Scientist: The target is ribosome maturation factor RimM from Mesoplasma florum: MENKNLLSIGKIVNTFGIKGAVKIALEKSIEVNDINGIKLLFIENTNNVIIPKQVESISMQKSHLVVYFKEHNHINEVEIFKGKKVKYLNDNDAFSIFYDLTYYSVVYNKQNGKVIETMFNGNHDLVKVLLENEEKAFWVPLVDVYTNNIDDESRIITLKNIEGLK

The starting design is a 73-residue minibinder: MKVKELWEKFFKVADAFEALKDAMEDFINSIEDEELREKLEEEHEKLLLELQKILIALLRYVNKEEAKEEAAQ

Structure prediction before any mutation:
Amino acid sequence: MENKNLLSIGKIVNTFGIKGAVKIALEKSIEVNDINGIKLLFIENTNNVIIPKQVESISMQKSHLVVYFKEHNHINEVEIFKGKKVKYLNDNDAFSIFYDLTYYSVVYNKQNGKVIETMFNGNHDLVKVLLENEEKAFWVPLVDVYTNNIDDESRIITLKNIEGLK
Amino acid sequence: MKVKELWEKFFKVADAFEALKDAMEDFINSIEDEELREKLEEEHEKLLLELQKILIALLRYVNKEEAKEEAAQ
């Protein structure tokens, strides 16, 4: 429970304004719940060292966060942060991870593939799988007989027993 | 202790963490002996990774106390 809340929320993609705000592009998997209580963000330096930055103000503009840090008040001070990852200790659920299965990879007998479509047939969730070097995709019900593991962190579904579904 | 005071204490720790990191990097980057510089860069990174574990634990504590205060209102 404890360390699992340190969430990678996005990346600084540009500066914003002469007073030195930054624009953060959110990861596709991130859903914004409520940013008003955010007082601190981490900027990832090299080799997983994270630097705490106090939030002066934070707002959502289209698909980006715009953040002014208390430590910085000029664009020259924040240019060095372009390209750096941003992390948040998400104890207050300001963000949620959205697990859209169409972003998942699949593995079957060491063969890789991807999910290209999803559906719900009234009883089960299904994924349409296209395996590497195969031209025909096929539907797989997400039930225990066909799935060894669904790993939402790595976004990998490990399949079994699917030859009869092809 | 009030949550506002906890945040103030946390921010002092966060400022000190960044100041230490910046001062150490500045000195180490000025070292012309490449072998010594690379060794000290590695050891400094290890130290920062250990310190940030404490920083995160302190932040989690402040977050827990803040959640308690909000629930009590």

How does it sit?

Colleague: Two helices lie across the target's strands, covering its Leu40, Phe42, Val49 through Pro52, and Leu89. All structures and outcomes here are computed, with no affinity measurements behind them. Each trial starts from, and is compared with, the best design so far.

Scientist: What does L59Y do in helix 2?

Colleague: Predicted affinity falls sharply. Binder Leu59 nestles among target Leu40, Phe42 and Leu89. Tyrosine may be too large and polar there, though no reliable pose emerges to show it.

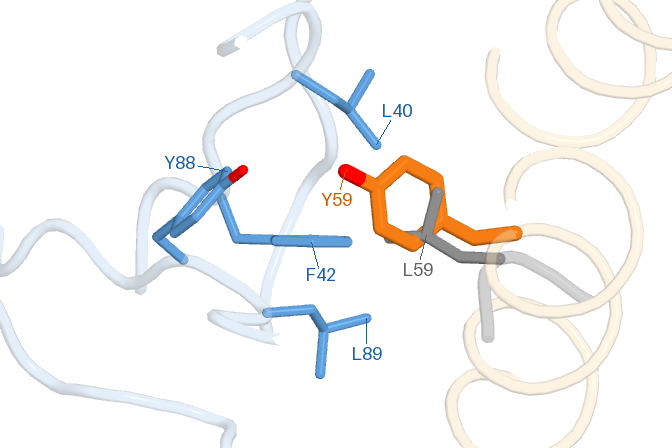
L59Y near target Leu40, Phe42 and Leu89, with the old side chain gray, the new orange and target residues blue. Dashes in these pictures mark polar contacts in a single prediction; the description keeps to bonds found in a majority of the models.

Scientist: And F11Y and A14I in helix 1, with E45T in helix 2?

Colleague: Predicted binding is about unchanged, so they are dropped. Binder Tyr11 keeps target Gln54 but loses Leu40, while positions 14 and 45 retain their partners, target Pro52 and Asn47.

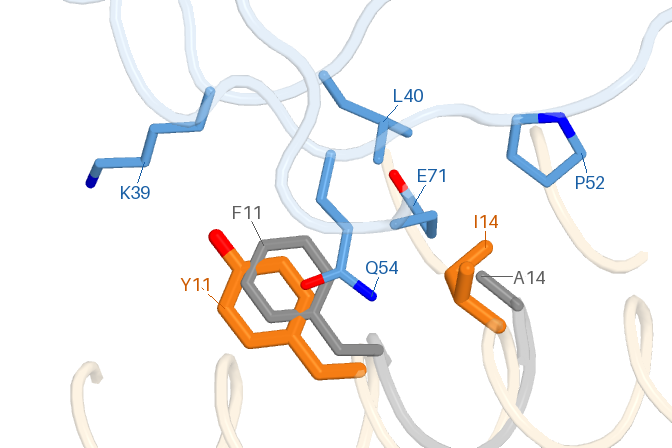
F11Y and A14I near target Leu40, Pro52 and Gln54.

Scientist: What about E45T with F17Y and K21Y in helix 1?

Colleague: The calculation favors this set, and it carries forward. Binder Tyr17 still covers target Pro52 and adds a hydrogen bond to Ile50's backbone. Binder Tyr21 keeps target Ile51, reaches Val49 and hydrogen-bonds to Asn45. Tyrosines plausibly suit this greasy strand with polar edges, but neither is tested alone.

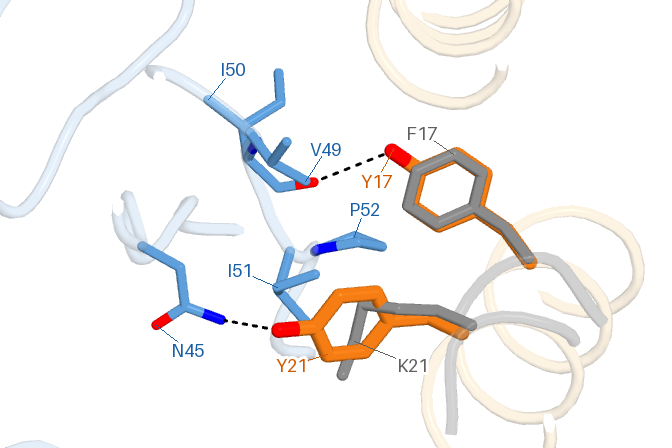
F17Y and K21Y near target Asn45 and Val49 through Pro52.

Scientist: How does L49S fare in helix 2?

Colleague: It is predicted to impair binding. Binder Leu49 rests against target Asn48 and Val49, whereas serine touches target Met1 instead, probably leaving the strand less well covered.

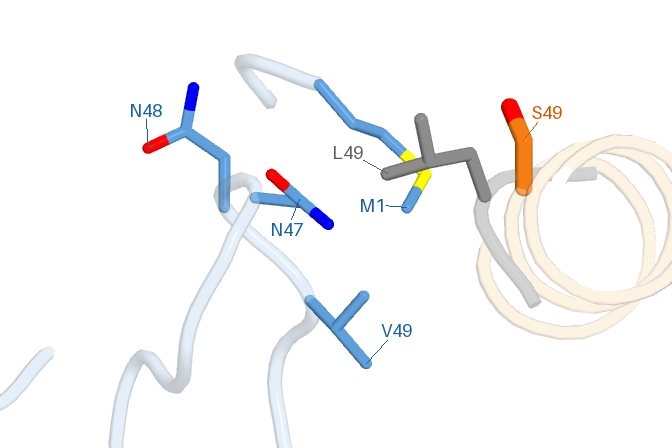
L49S near target Met1, Asn48 and Val49.

Scientist: And L48F with E70K, in the same helix?

Colleague: Predicted affinity rises, and both are kept. Binder Phe48 meets target Val49 as leucine did, perhaps covering it more fully. Position 70 has no lasting contact either way, but the two effects aren't separated.

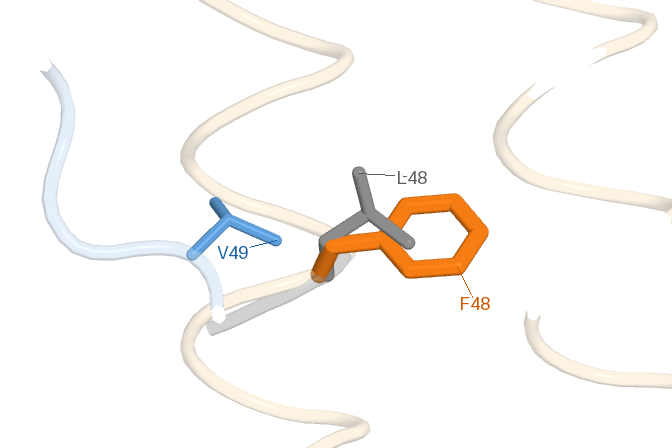
L48F beside target Val49.

Scientist: What happens with F11N, plus Q52I and L55A in helix 2?

Colleague: The calculation strongly disfavors them and finds no dependable pose. Binder Phe11 and Leu55 had covered target Gln54 and Pro52, while binder Gln52 hydrogen-bonded to the target backbone at Asn48 and Ile50. Losing any of these could matter.

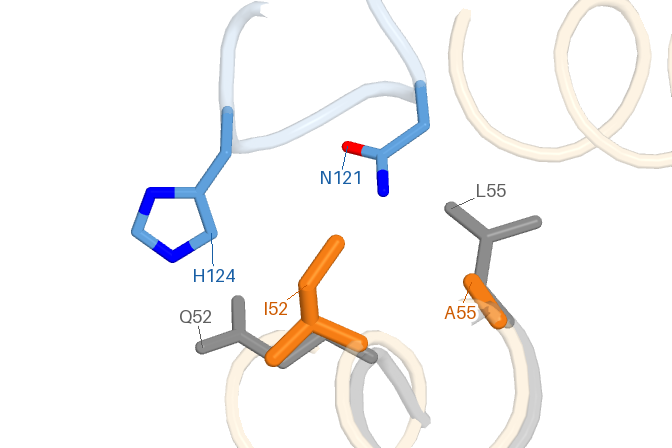
Q52I and L55A, with the old binder laid onto the new pose, near target Asn121 and His124.

Scientist: What of E18T alone, in helix 1?

Colleague: It is predicted to improve binding slightly, and joins the best design so far. Binder Glu18 formed a salt bridge with target Lys53 but sat near target Glu71. Threonine only grazes target Ile51 and Pro52, so relief of charge repulsion may just outweigh the lost bridge.

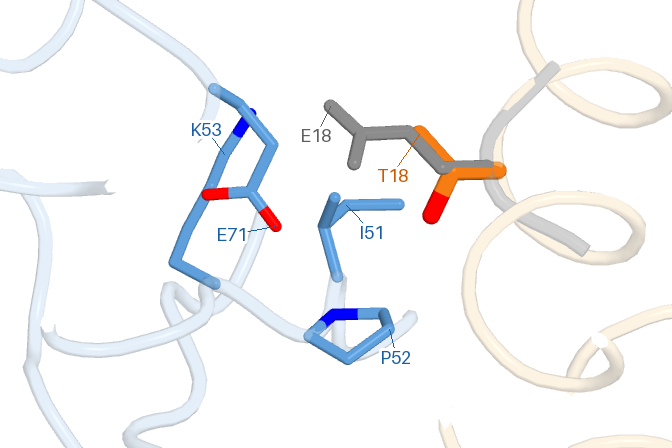
E18T near target Ile51, Pro52, Lys53 and Glu71.

Scientist: And F10L and D15R in helix 1, with E38K in helix 2?

Colleague: Predicted affinity holds level, and none is kept. Binder Leu10 retains little of phenylalanine's contact with target Leu40. Binder Arg15 removes a like charge near target Glu71 but loses the hydrogen bond to Gln54, possibly an even trade. Position 38 stays off the target.

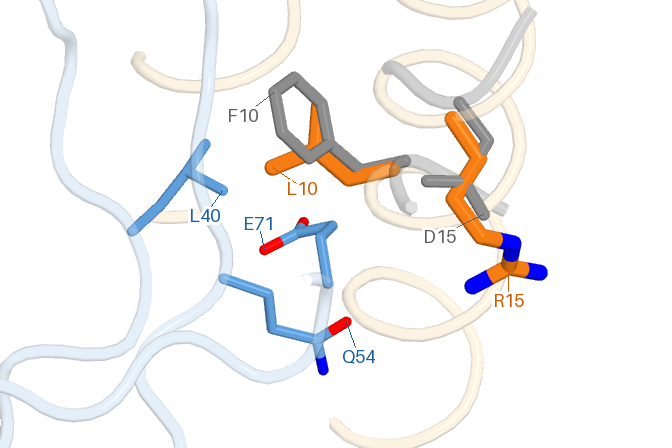
D15R and F10L near target Leu40, Gln54 and Glu71.

Scientist: How about W7Y and K53W, one in each helix?

Colleague: The calculation has no real preference, so both are set aside. Either ring at position 7 leans on target Lys39. Binder Trp53 gains packing and a backbone hydrogen bond at target Met1, perhaps offset by contacts lost with target Gln54 and Leu40.

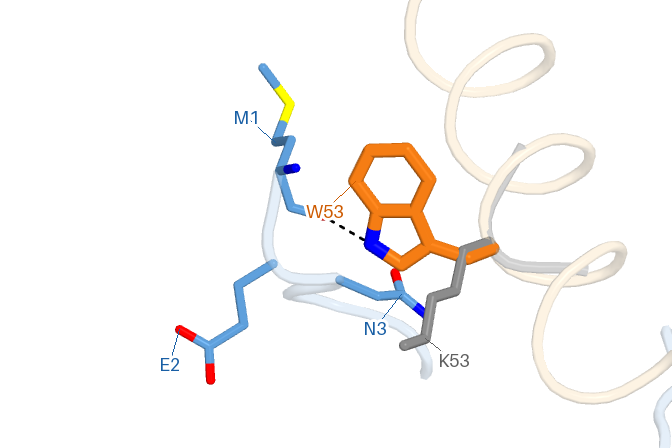
K53W near target Met1, Glu2 and Asn3.

Scientist: What do T45H, Q52Y and R60N do along helix 2?

Colleague: They are predicted to impair binding severely. Binder His45 touches more of the target than threonine did, but binder Tyr52 loses glutamine's backbone hydrogen bonds. Binder Asn60 gives up target Leu89 and the Asp91 salt bridge for Asn3 and Lys4. Binder Leu49 also leaves the strand, suggesting a poorly seated helix.

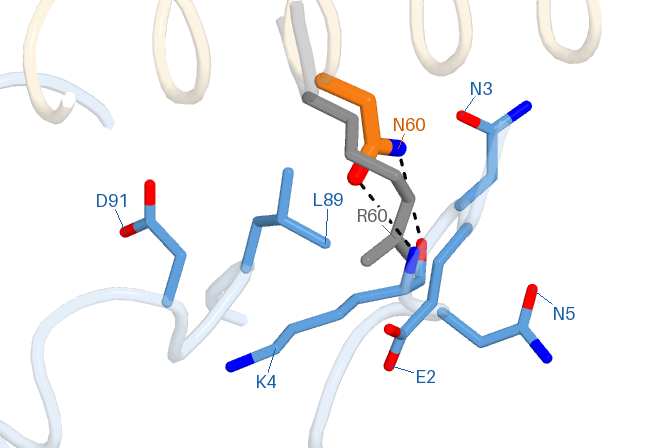
R60N near target Asn3, Lys4, Leu89 and Asp91.

Scientist: And M1P at the binder's tip, with F48M?

Colleague: Predicted binding hardly moves, and neither stays. Position 1 makes no stable contact, and binder Met48 covers target Val49 as phenylalanine did, so a ring seems optional.

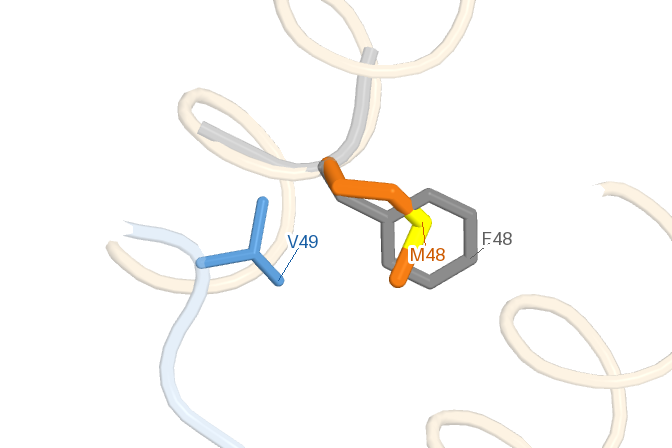
F48M beside target Val49.

Scientist: What does T45I do by itself?

Colleague: It leaves predicted affinity about the same, so threonine remains. Isoleucine touches target Asn47 without threonine's hydrogen bond, suggesting that bond contributes little.

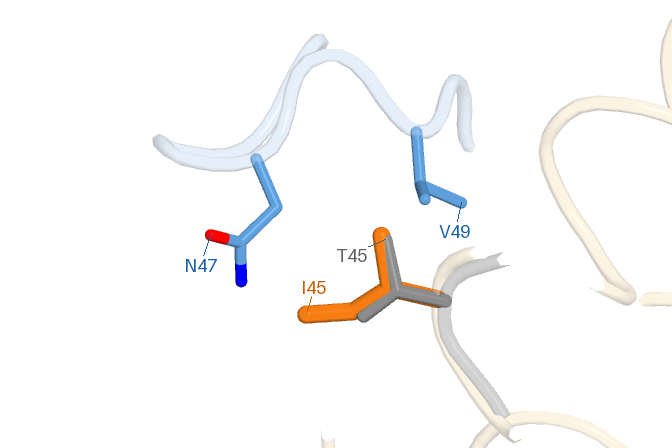
T45I near target Asn47 and Val49.

Scientist: How do A14V and T18N compare?

Colleague: The calculation rates them about even, and they aren't adopted. Binder Val14 adds target Leu40 to its Pro52 contact, and binder Asn18 hydrogen-bonds to that proline's backbone. However, binder Tyr17 loses its own backbone bond, which may cancel the gains.

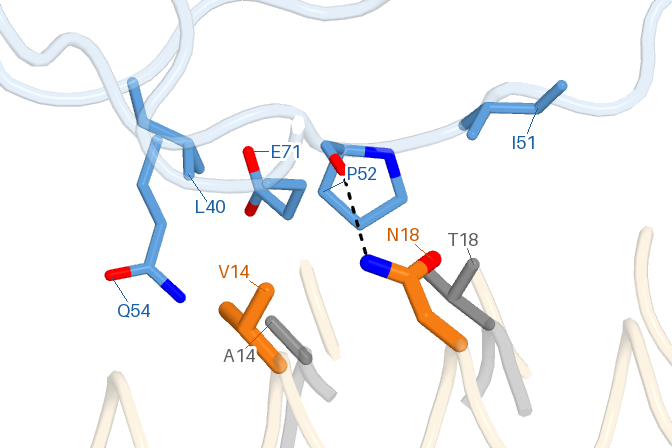
A14V and T18N near target Leu40, Ile51 and Pro52.

Scientist: And L49H, Q52V and E66S, all in helix 2?

Colleague: Predicted binding is similar, so the best design so far stands. Binder Val52 loses glutamine's backbone bonds, and Ser66 loses the salt bridge to target Lys39. Binder His49 may compensate, keeping target Val49 while hydrogen-bonding to the backbone of Asn47 and Asn48.

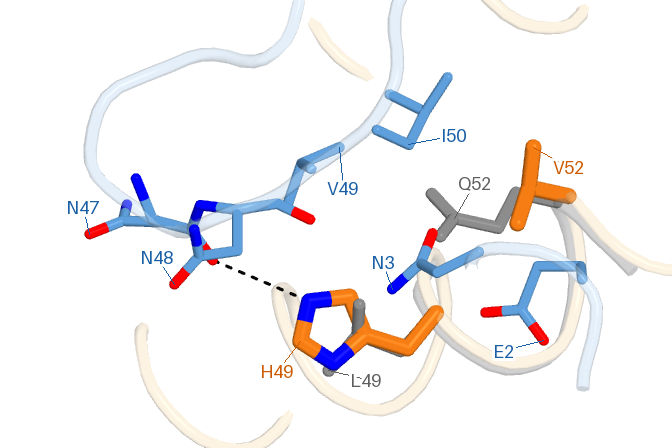
L49H and Q52V near target Glu2 and Asn47 through Ile50.

Scientist: What if Q52V comes with I56W, one turn along?

Colleague: Predicted affinity drops steeply. Binder Val52 only brushes target Ile50, this time with no histidine supplying backbone bonds. Binder Trp56 trades isoleucine's contact with target Leu89 for Phe42. Its bulk may unsettle the helix, but this trial can't apportion the loss.

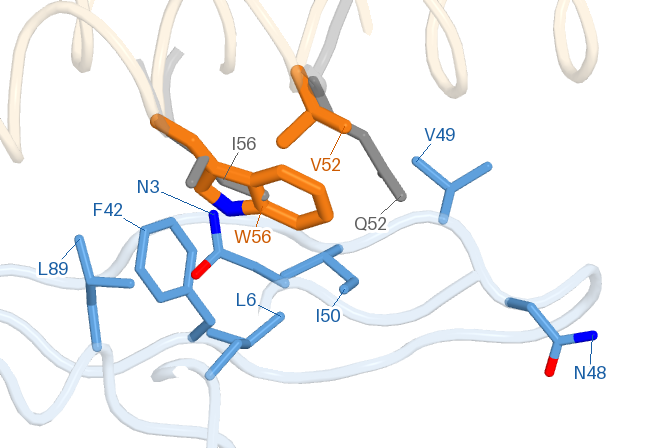
I56W and Q52V near target Leu6, Phe42, Ile50 and Leu89.

Scientist: What about R60W with E66D?

Colleague: Little changes in predicted binding, and both are left out. Binder Trp60 exchanges target Leu89 and Asp91 for Met1 and Lys4, while the shorter binder Asp66 scarcely reaches target Lys39. Both salt bridges appear dispensable here.

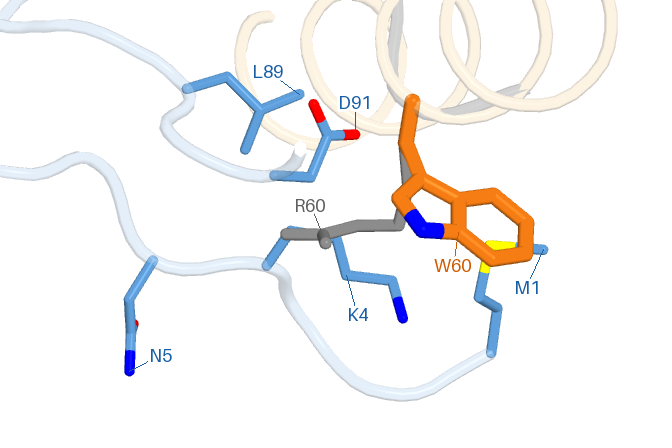
R60W near target Met1, Lys4, Leu89 and Asp91.

Scientist: And Y21N with R60N?

Colleague: This pair is disfavored by the calculation. Binder Asn21 keeps target Ile51 but loses Val49 and the Asn45 hydrogen bond, and binder Asn60 again leaves target Leu89 and Asp91. Shorter reach at either position could be responsible.

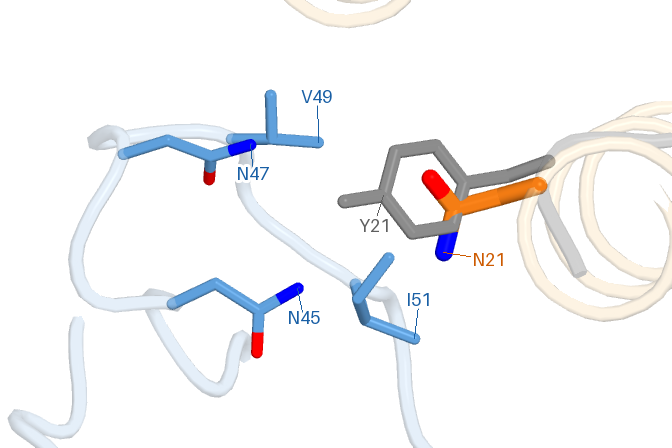
Y21N near target Asn45, Val49 and Ile51.

Scientist: Which design comes out best overall?

Colleague: The one carrying F17Y, E18T, K21Y, E45T, L48F and E70K, predicted to bind far better than the start: MKVKELWEKFFKVADAYTALYDAMEDFINSIEDEELREKLEEEHTKLFLELQKILIALLRYVNKEEAKEKAAQ

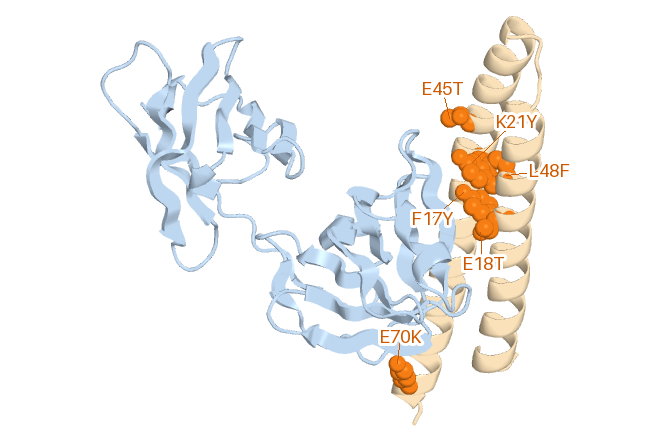
The final complex, with the target pale blue, the binder pale orange and side chains differing from the start as orange spheres.

Scientist: So what does this target want from a binder?

Colleague: The predictions favor hydrophobic cover over its strands, with hydrogen bonds along their edge. On the binder, that means leucine at 59 against target Leu40, Phe42 and Leu89, phenylalanine or methionine at 48, and probably retaining Leu55 and Ile56. The favored designs pair tyrosines at 17 and 21, with a slight preference for a neutral residue at 18. They also bond to the backbone around target Asn48, through binder Gln52 or, in one comparable variant, His49.

The predictions argue against tyrosine at 59 and serine at 49. Less certainly, since these came in combinations, they discourage tryptophan at 56, asparagine at 21 or 60, and removing binder Gln52 without replacing its bonds. Binder positions 14, 45 and 66 look tolerant, and extra contacts with the target's N-terminus bring no evident predicted gain.